# Side-chain changes in a minibinder against prefoldin subunit 4

The site on prefoldin subunit 4, from jawed vertebrates, posed a mixed chemical problem. Along one helix, hydrophobic side chains lay among amides and an arginine, while nearby loops offered more nonpolar surface and exposed backbone. A binder had to cover the greasy parts without leaving polar groups buried and unpaired. All structures and outcomes here were predicted by models, and none was tested experimentally.

Target sequence: MAATMKKAAAEDVNVTFEDQQKINKFARNTSRITELKEEIEVKKKQLQNLEDACDDIMLADDDCLMIPYQIGDVFISHSQEETQEMLEEAKKNLQEEIDALESRVESIQRVLADLKVQLYAKFGSNINLEADES

Starting binder sequence: SVFFELFRQQDRWDRGEISFEEFEAAIRRELEELSGNKGSIDYQYAKTMLEYARQEYAERQAQ

Predicted starting complex, target first:
């Protein structure tokens, strides 16, 4: 058994159960980082929308001061102030979520880098981990 | 890549989303597609997965 596998190992790849567990861990973490990056992109778009809403409220506030039907001027200004505070709090919370997700991506990137070192050390050119295709 | 496709199917089997027969069929399909390159890491990965999946399933049925 061992002598036969010694010659075959030069041309034929042997994948043990332990090797498969490492490859599966690499695949799992690669899929997870892809999901996290997609979630980050969605949240960044939401953050941009909140920034645009803040800008629109500032512009509308100026426009409302120029419109004749501003009888409830104090009430309108107070409502817009509350809306701005709510939007700023939402932006802060969303940024914190993005930061947490980016931190998780960095952690997983380190795990993947370590797994690549281990798998390339064993399999060399017989394994290709640089193509992130599913 | 065979790694990502078959890991996805194994995860589905572990979660109960597919039957063993569906999981086994997915592995066999990959092995057939790779039959011209049985020395490759892709083929050997799929072969090892099939062997251990069958063993795992048989042990569950014996309980």
């Amino acid at each position: 058994m061992a002598a036969t596998m010694k010659k075959a190992a030069a041309e034929d790849v042997n994948v043990t159960f332990e090797d498969q567990q490492k490859i599966n861990k690499f695949a799992r973490n690669t899929s997870r980082i892809t999901e996290l990056k997609e979630e980050i992109e969605v949240k960044k778009k939401q953050l941009q929308n909140l920034e645009d809403a803040c800008d629109d409220i500032m512009l509308a506030d100026d426009d409302c001061l120029m419109i004749p039907y501003q009888i409830g001027d104090v009430f309108i200004s107070h409502s817009q102030e509350e809306t701005q505070e709510m939007l700023e709090e939402a932006k802060k919370n969303l940024q914190e979520e993005i930061d947490a997700l980016e931190s998780r991506v960095e952690s997983i990137q380190r795990v993947l880098a370590d797994l690549k070192v281990q798998l390339y050390a064993k399999f060399g050119s017989n394994i290709n981990l640089e193509a992130d295709e599913s | 890549s065979v790694f990502f496709e078959l890991f996805r199917q194994q995860d589905r089997w572990d979660r109960g989303e597919i039957s063993f027969e569906e999981f086994e069929a997915a592995i066999r399909r990959e092995l057939e597609e790779l039959s011209g390159n049985k020395g490759s890491i892709d083929y050997q990965y799929a072969k090892t997965m099939l062997e251990y999946a069958r063993q795992e399933y048989a042990e569950r049925q014996a309980q």

The 63-residue binder faced the target with its first and third helices. Each step was made on the baseline, meaning the best design up to that point.

## Step 1: S1R and T48I

Binder Ser1 only grazed target Glu133, while Thr48, in helix 3, hydrogen-bonded to the backbone of target Val15. Given S1R and T48I, the variant was expected to fall far short of the baseline in binding. It had no reliable placement on the target, and both changes were dropped. Isoleucine lacks threonine's hydroxyl, a plausible cause, although Arg1 could also have contributed.

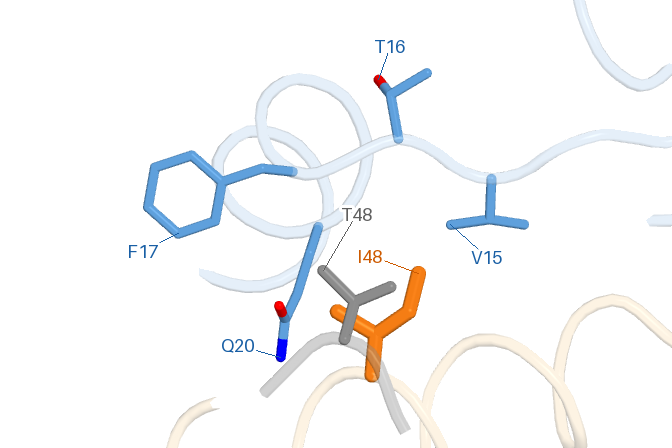
T48I near target Val15, Thr16, Phe17 and Gln20, with the old side chain gray, the new one orange and target residues blue. Dashes in these pictures mark polar contacts in a single prediction; the text follows the consensus of the predictions, so the two can differ.

## Step 2: F3Y

Binder Phe3, in helix 1, rested against target Ile23 and Ile127. Swapped into the baseline, F3Y severely impaired predicted binding. The complex became too uncertain to read contacts from, and Phe3 stayed. Tyrosine adds only a hydroxyl, but hydrophobic neighbours probably could not repay the cost of stripping water from it.

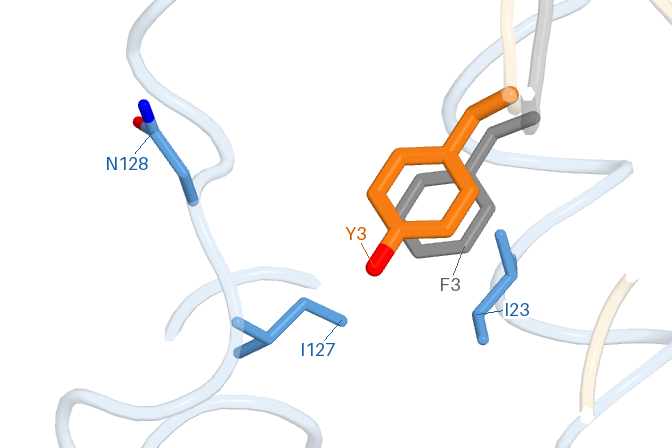
F3Y beside target Ile23, Ile127 and Asn128.

## Step 3: Y45L

Binder Tyr45, in helix 3, lay against target Gln20, Ile23 and Asn24, with a hydrogen bond to Asn24 and another, involving backbone, to Gln20. In terms of predicted binding, Y45L was a large step backward. No trustworthy arrangement emerged, and tyrosine was kept. Leucine offers neither the broad ring nor the hydroxyl, both of which seemed suited to this partly polar surface.

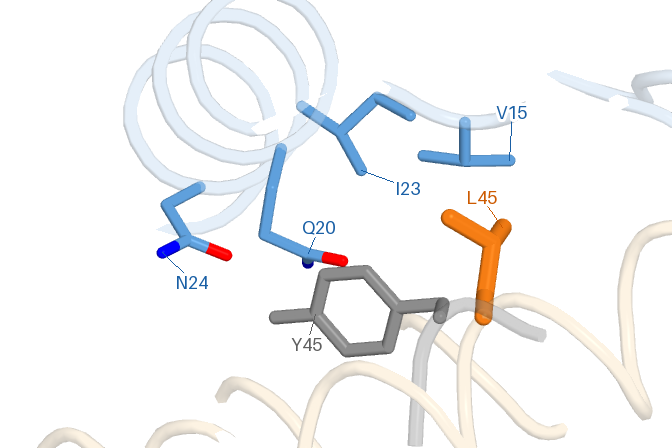
Y45L among target Val15, Gln20, Ile23 and Asn24.

## Step 4: Y52L

Further along helix 3, binder Tyr52 leaned on target Phe17. With Y52L, the variant was expected to bind less well than the baseline, and it was set aside. Leu52 still reached Phe17, so the contacts did not explain the loss. An aromatic partner may have fitted that ring better in this background.

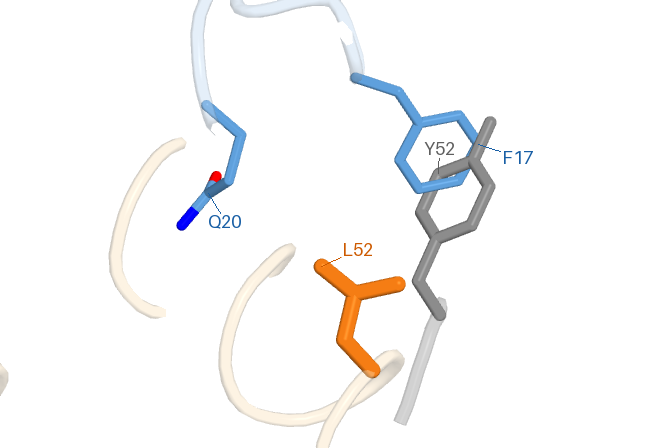
Y52L next to target Phe17 and Gln20.

## Step 5: F4Y and I41M

Binder Phe4 covered Phe26, Ala27 and Thr30 on the target helix, and binder Ile41 nestled among target Val13, Val15, Phe123 and Ile127. Together, F4Y and I41M weakened modelled binding, and neither was retained. Tyr4 kept the same neighbours, while Met41 kept its own and added target Asn126. A flexible methionine may have filled the hydrophobic cluster less snugly, but this pair could not separate the two changes.

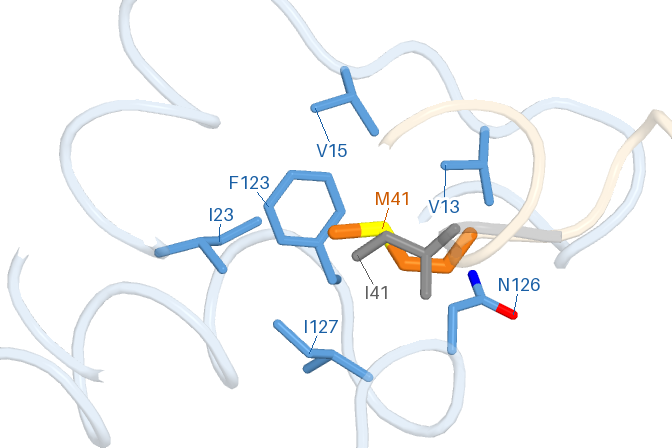
I41M among target Val13, Val15, Phe123, Asn126 and Ile127.

## Step 6: F3Y and Y45F

This pair added a hydroxyl to binder Phe3, beside target Ile23 and Ile127, and removed one from binder Tyr45, which hydrogen-bonded to target Asn24. For predicted binding, it was a major setback. The binder's position could not be established, and the baseline stood. Because F3Y had been so damaging alone, the step said little about Y45F.

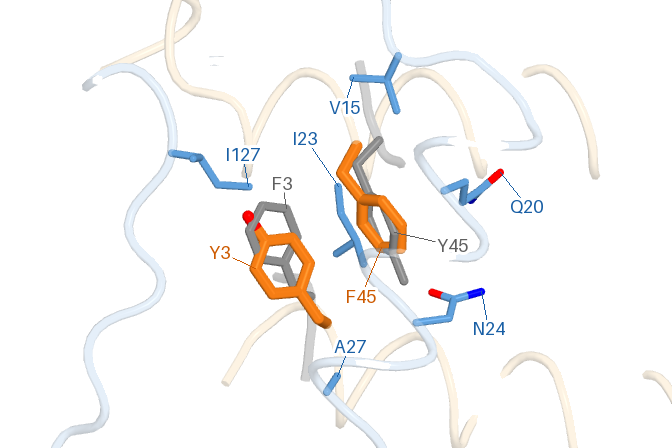
Y45F and F3Y with target Gln20, Ile23, Asn24 and Ile127.

## Step 7: T48Y

Binder Thr48 held the backbone of target Val15 through its hydroxyl. Given T48Y, the variant was expected to bind far more weakly than the baseline. It yielded no dependable complex and was discarded. Tyrosine carries its hydroxyl much further from the main chain, so this result, like step 1, fitted a need for a short hydrogen-bonding side chain.

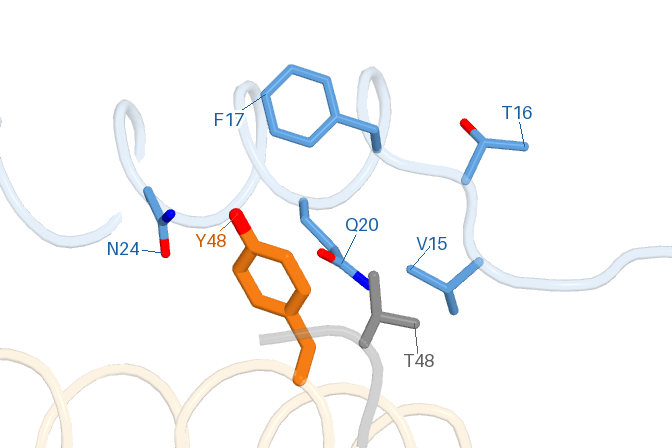
T48Y near target Val15, Thr16, Phe17 and Gln20.

## Step 8: F3L

Binder Phe3 spanned target Ile23 and Ile127. Placed in the baseline, F3L left predicted binding about the same and was not adopted. Leu3 touched only Ile127, and the backbone hydrogen bond between binder Tyr45 and target Gln20 disappeared. A smaller, wholly nonpolar side chain apparently sufficed in this design.

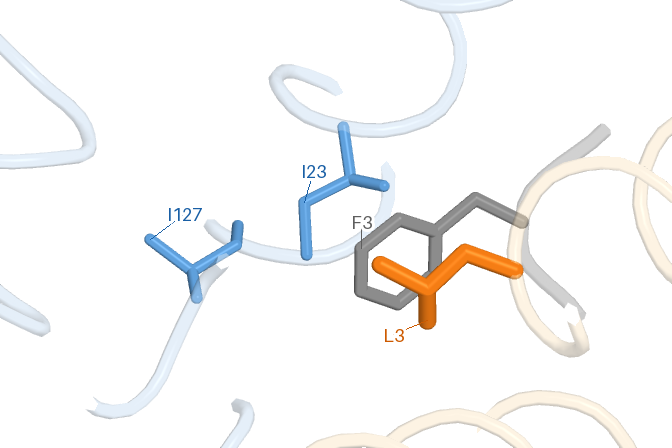
F3L beside target Ile23 and Ile127.

## Step 9: F3I and Y52L

Two binder rings were replaced: Phe3, against target Ile23 and Ile127, and Tyr52, against target Phe17. In terms of predicted binding, the pair was neither a clear gain nor a clear loss, so the baseline remained. Ile3 touched only Ile23, Leu52 met target Phe17 and Gln20, and binder Tyr45 lost its packing against target Asn24. Since Y52L alone had been unfavorable, its cost seemed to depend on the rest of the interface.

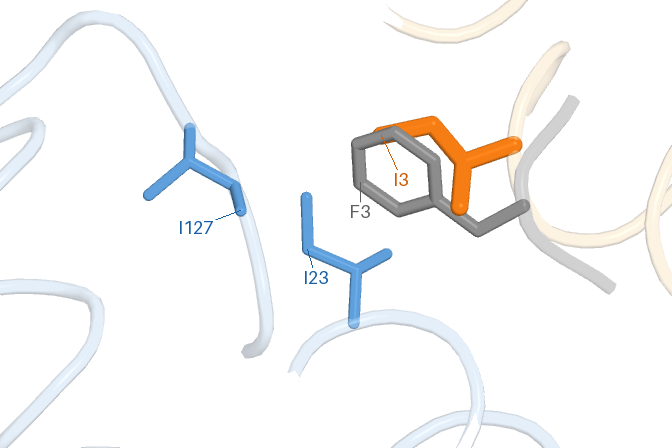
F3I beside target Ile23 and Ile127.

## Step 10: I41M

Binder Ile41, surrounded by target Val13, Val15, Phe123 and Ile127, was now changed alone. With I41M, the variant was expected to trail the baseline by a wide margin. No convincing binding mode was found, and isoleucine stayed. Both methionine variants were consistent with a preference for a compact, branched side chain, though why the one with F4Y suffered less was unclear.

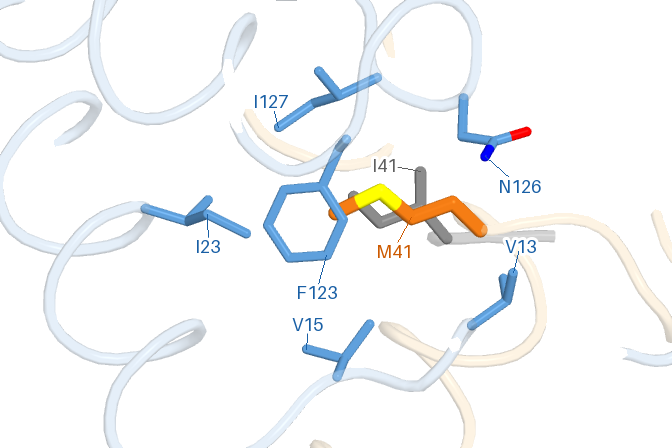
I41M with target Val13, Val15, Ile23, Phe123 and Ile127.

## Step 11: E33R and Q55K

Neither binder Glu33, in helix 2, nor Gln55, in helix 3, made lasting contact with the target. Swapped in together, E33R and Q55K boosted predicted binding, and this variant became the baseline. Arg33 and Lys55 made no persistent contact either, but the backbone hydrogen bond to target Gln20 passed from binder Tyr45 to Met49. Added positive charge may have suited a target that is acidic overall, or the binder's helices may have settled differently. Neither change could be credited individually.

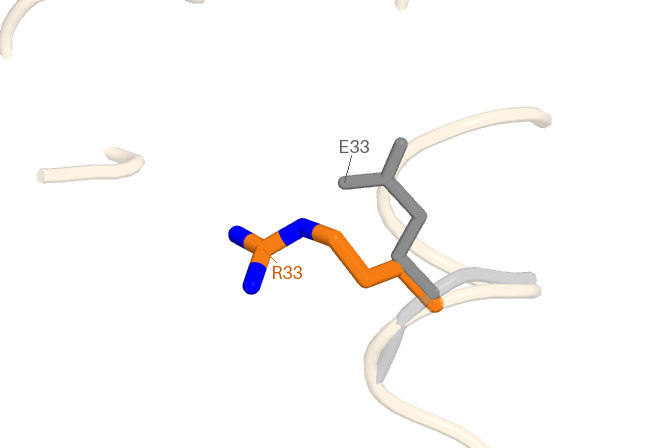
E33R, with no target residue close enough to be drawn.

## Step 12: F3Y

In the new baseline, binder Phe3 still lay against target Ile23 and Ile127. For modelled binding, F3Y was a large step backward, and it was rejected. Tyr3 kept those neighbours and reached target Leu129, but the hydrogen bonds from binder Gln10 to target Asn24 and from binder Met49 to target Gln20 were lost. Accommodating the hydroxyl probably displaced the binder enough to disturb polar contacts elsewhere.

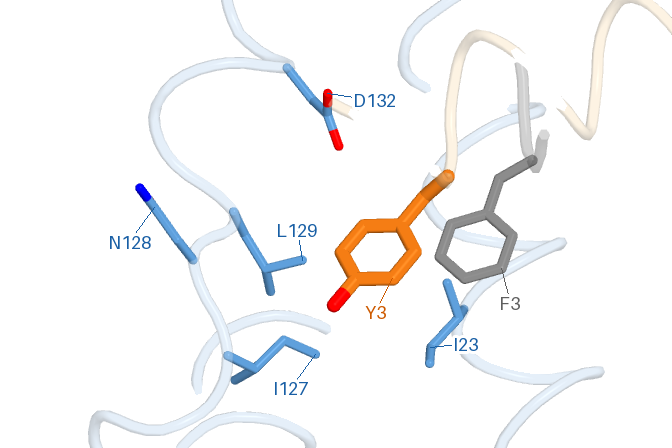
F3Y near target Ile23, Ile127, Asn128 and Leu129.

## Step 13: F7T

Binder Phe7, in helix 1, lay over target Asn24, Ala27 and Arg28. Given F7T, the variant was expected to surpass the baseline in binding, and it was carried forward. Thr7 kept those neighbours and hydrogen-bonded to Asn24, while binder Asp11 gained a salt bridge with Arg28. The hydrogen bonds from binder Gln10 to Asn24 and from binder Met49 to target Gln20 were lost. A small hydroxyl-bearing residue likely suited this polar stretch better than a ring, and may have left room for the charges to pair.

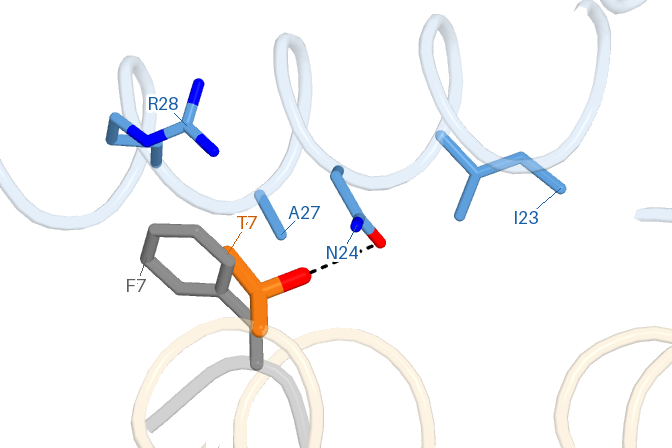
F7T with target Ile23, Asn24, Ala27 and Arg28.

## Step 14: F3W and Y45I

Binder Phe3 touched target Ile23 and Ile127, while binder Tyr45 covered target Gln20, Ile23 and Asn24 and hydrogen-bonded to the last. Introduced together, F3W and Y45I sharply impaired predicted binding and were dropped.

Trp3 spread over target Ile23, Phe26, Ala27 and Leu129, and Ile45 met only target Val15 and Ile23. Binder Ile41 and Thr48 found new neighbours, but the main-chain hydrogen bond between binder Gly39 and target Val13 vanished, as did packing by binder Gln44 and Met49. The interface seemed to have shifted, through tryptophan's bulk, the missing tyrosine or both.

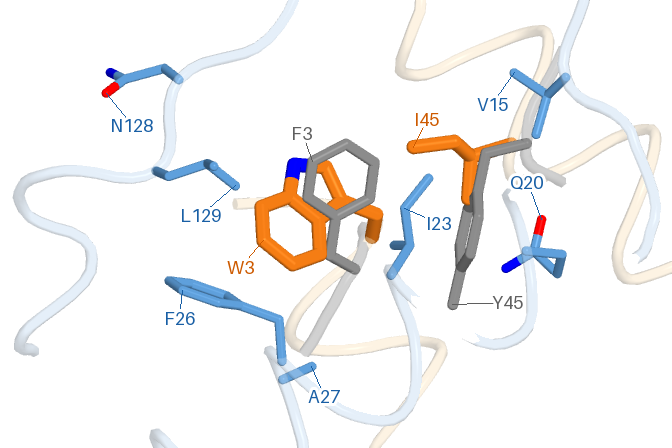
F3W and Y45I with target Val15, Ile23, Phe26, Ala27 and Leu129.

## Step 15: F4Q

Binder Phe4 now rested on target Ala27 and Thr30. In terms of predicted binding, F4Q was roughly level with the baseline, and it was not taken up. Gln4 touched target Ala27 and Asp132 and hydrogen-bonded to Thr30, Ser31 and the Asp132 backbone. Binder Met49 also regained its backbone hydrogen bond to target Gln20. The new polar contacts apparently just offset the loss of the ring.

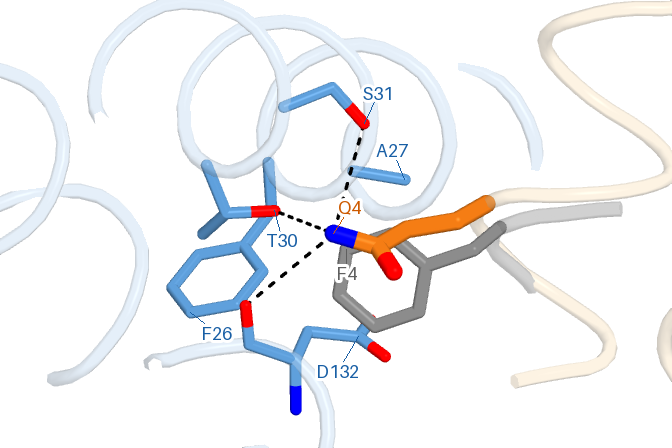
F4Q near target Ala27, Thr30, Ser31 and Asp132.

## Step 16: Q44N and M49R

In helix 3, binder Gln44 lay against target Val15 and binder Met49 against target Gln20. With Q44N and M49R, the variant was expected to fall well below the baseline in binding, and it was abandoned. Asn44 hydrogen-bonded to the backbone of target Val13. Arg49 bonded to target Asn24 but came close to target Arg28, and binder Thr7 lost its hold on Asn24. Repulsion between the arginines and competition for Asn24 were plausible causes, though Q44N may have shared the blame.

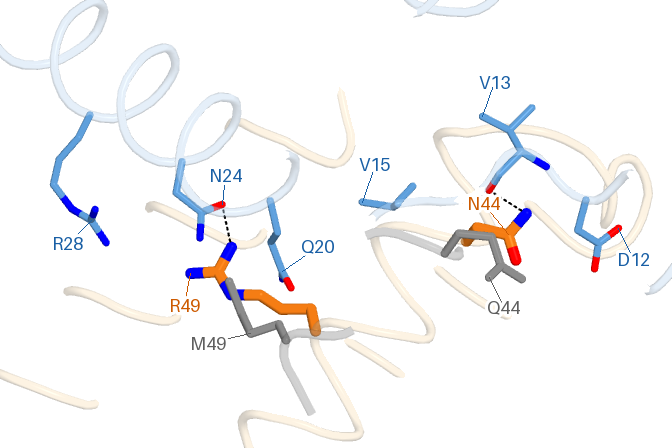
Q44N and M49R with target Val13, Val15, Gln20, Asn24 and Arg28.

## Step 17: F4P

Binder Phe4 sat near the start of helix 1, against target Ala27 and Thr30. Swapped into the baseline, F4P greatly reduced predicted binding. The variant could not be placed with any certainty, and Phe4 remained. Proline supplies neither a ring face like phenylalanine's nor glutamine's hydrogen bonds, and its constrained backbone may have distorted the helix beside binder Phe3.

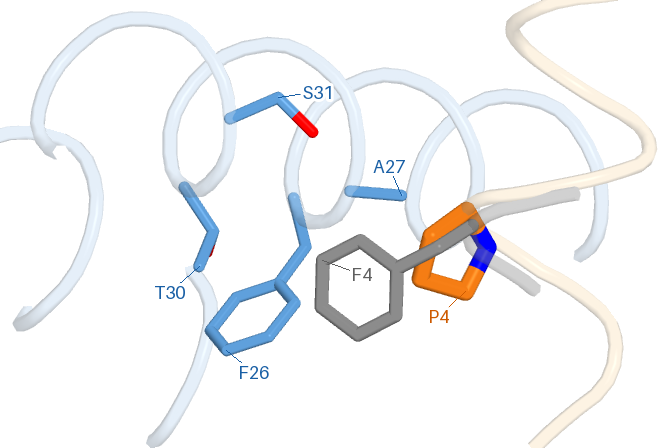
F4P, laid onto the earlier design's pose, near target Phe26, Ala27, Thr30 and Ser31.

## Step 18: F3L

Binder Phe3 still bridged target Ile23 and Ile127, now in a design carrying F7T, E33R and Q55K. In terms of predicted binding, F3L was a step backward, and phenylalanine was kept. Leu3 reached only Ile23, and binder Thr7 lost contact with target Arg28, although binder Met49 recovered its backbone hydrogen bond to target Gln20. Leucine had been tolerated in step 8, so the ring at position 3 may have mattered more once the nearby ring at position 7 was gone.

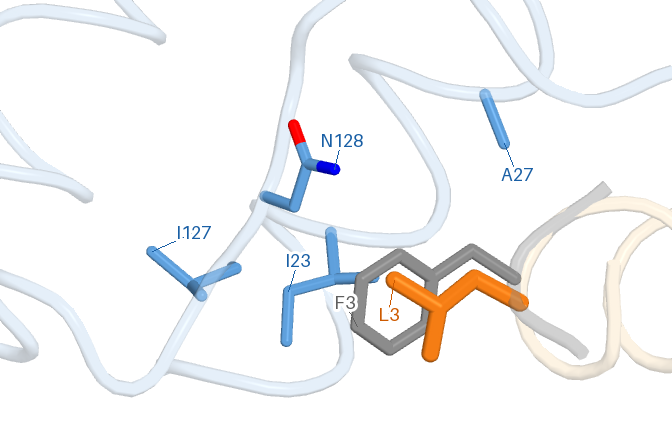
F3L near target Ile23, Ala27, Ile127 and Asn128.

## The resulting design

The best design was that of step 13, combining E33R, Q55K and F7T. It was predicted to bind far better than the starting binder, with a confidently modelled interface.

Final binder sequence: SVFFELTRQQDRWDRGEISFEEFEAAIRRELERLSGNKGSIDYQYAKTMLEYARKEYAERQAQ

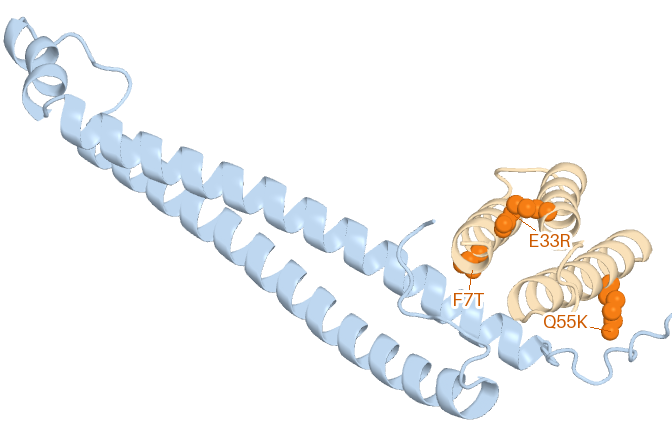
The whole final complex, with the target pale blue, the binder pale orange and the side chains that differ from the start as orange spheres.

## What the predictions favored

At the target's hydrophobic patches, the predictions favored closely fitting nonpolar side chains: binder Phe3 against target Ile23 and Ile127, and binder Ile41 among target Val13, Phe123 and Ile127. Smaller aliphatic residues at position 3 at best broke even, while tyrosine there and methionine at 41 were consistently unfavorable.

At the polar parts, they favored well-placed hydrogen bonds and paired charges. Binder Thr7 and Tyr45 engaged target Asn24, binder Asp11 paired with target Arg28, and binder Gly39 and Thr48 held the backbone of target Val13 and Val15. Binder Gln44 and Met49 added packing against target Val15 and Gln20. The edges were more forgiving: binder position 4 accepted phenylalanine or glutamine, and position 52 leaned toward tyrosine against target Phe17. The Arg33 and Lys55 pair was favored without lasting target contact.

The predictions argued against proline at binder position 4, aliphatic replacements for Tyr45 and bulk at 48. With less certainty, since each came with another change, they also discouraged tryptophan at 3 and a positive charge at 49, near target Arg28.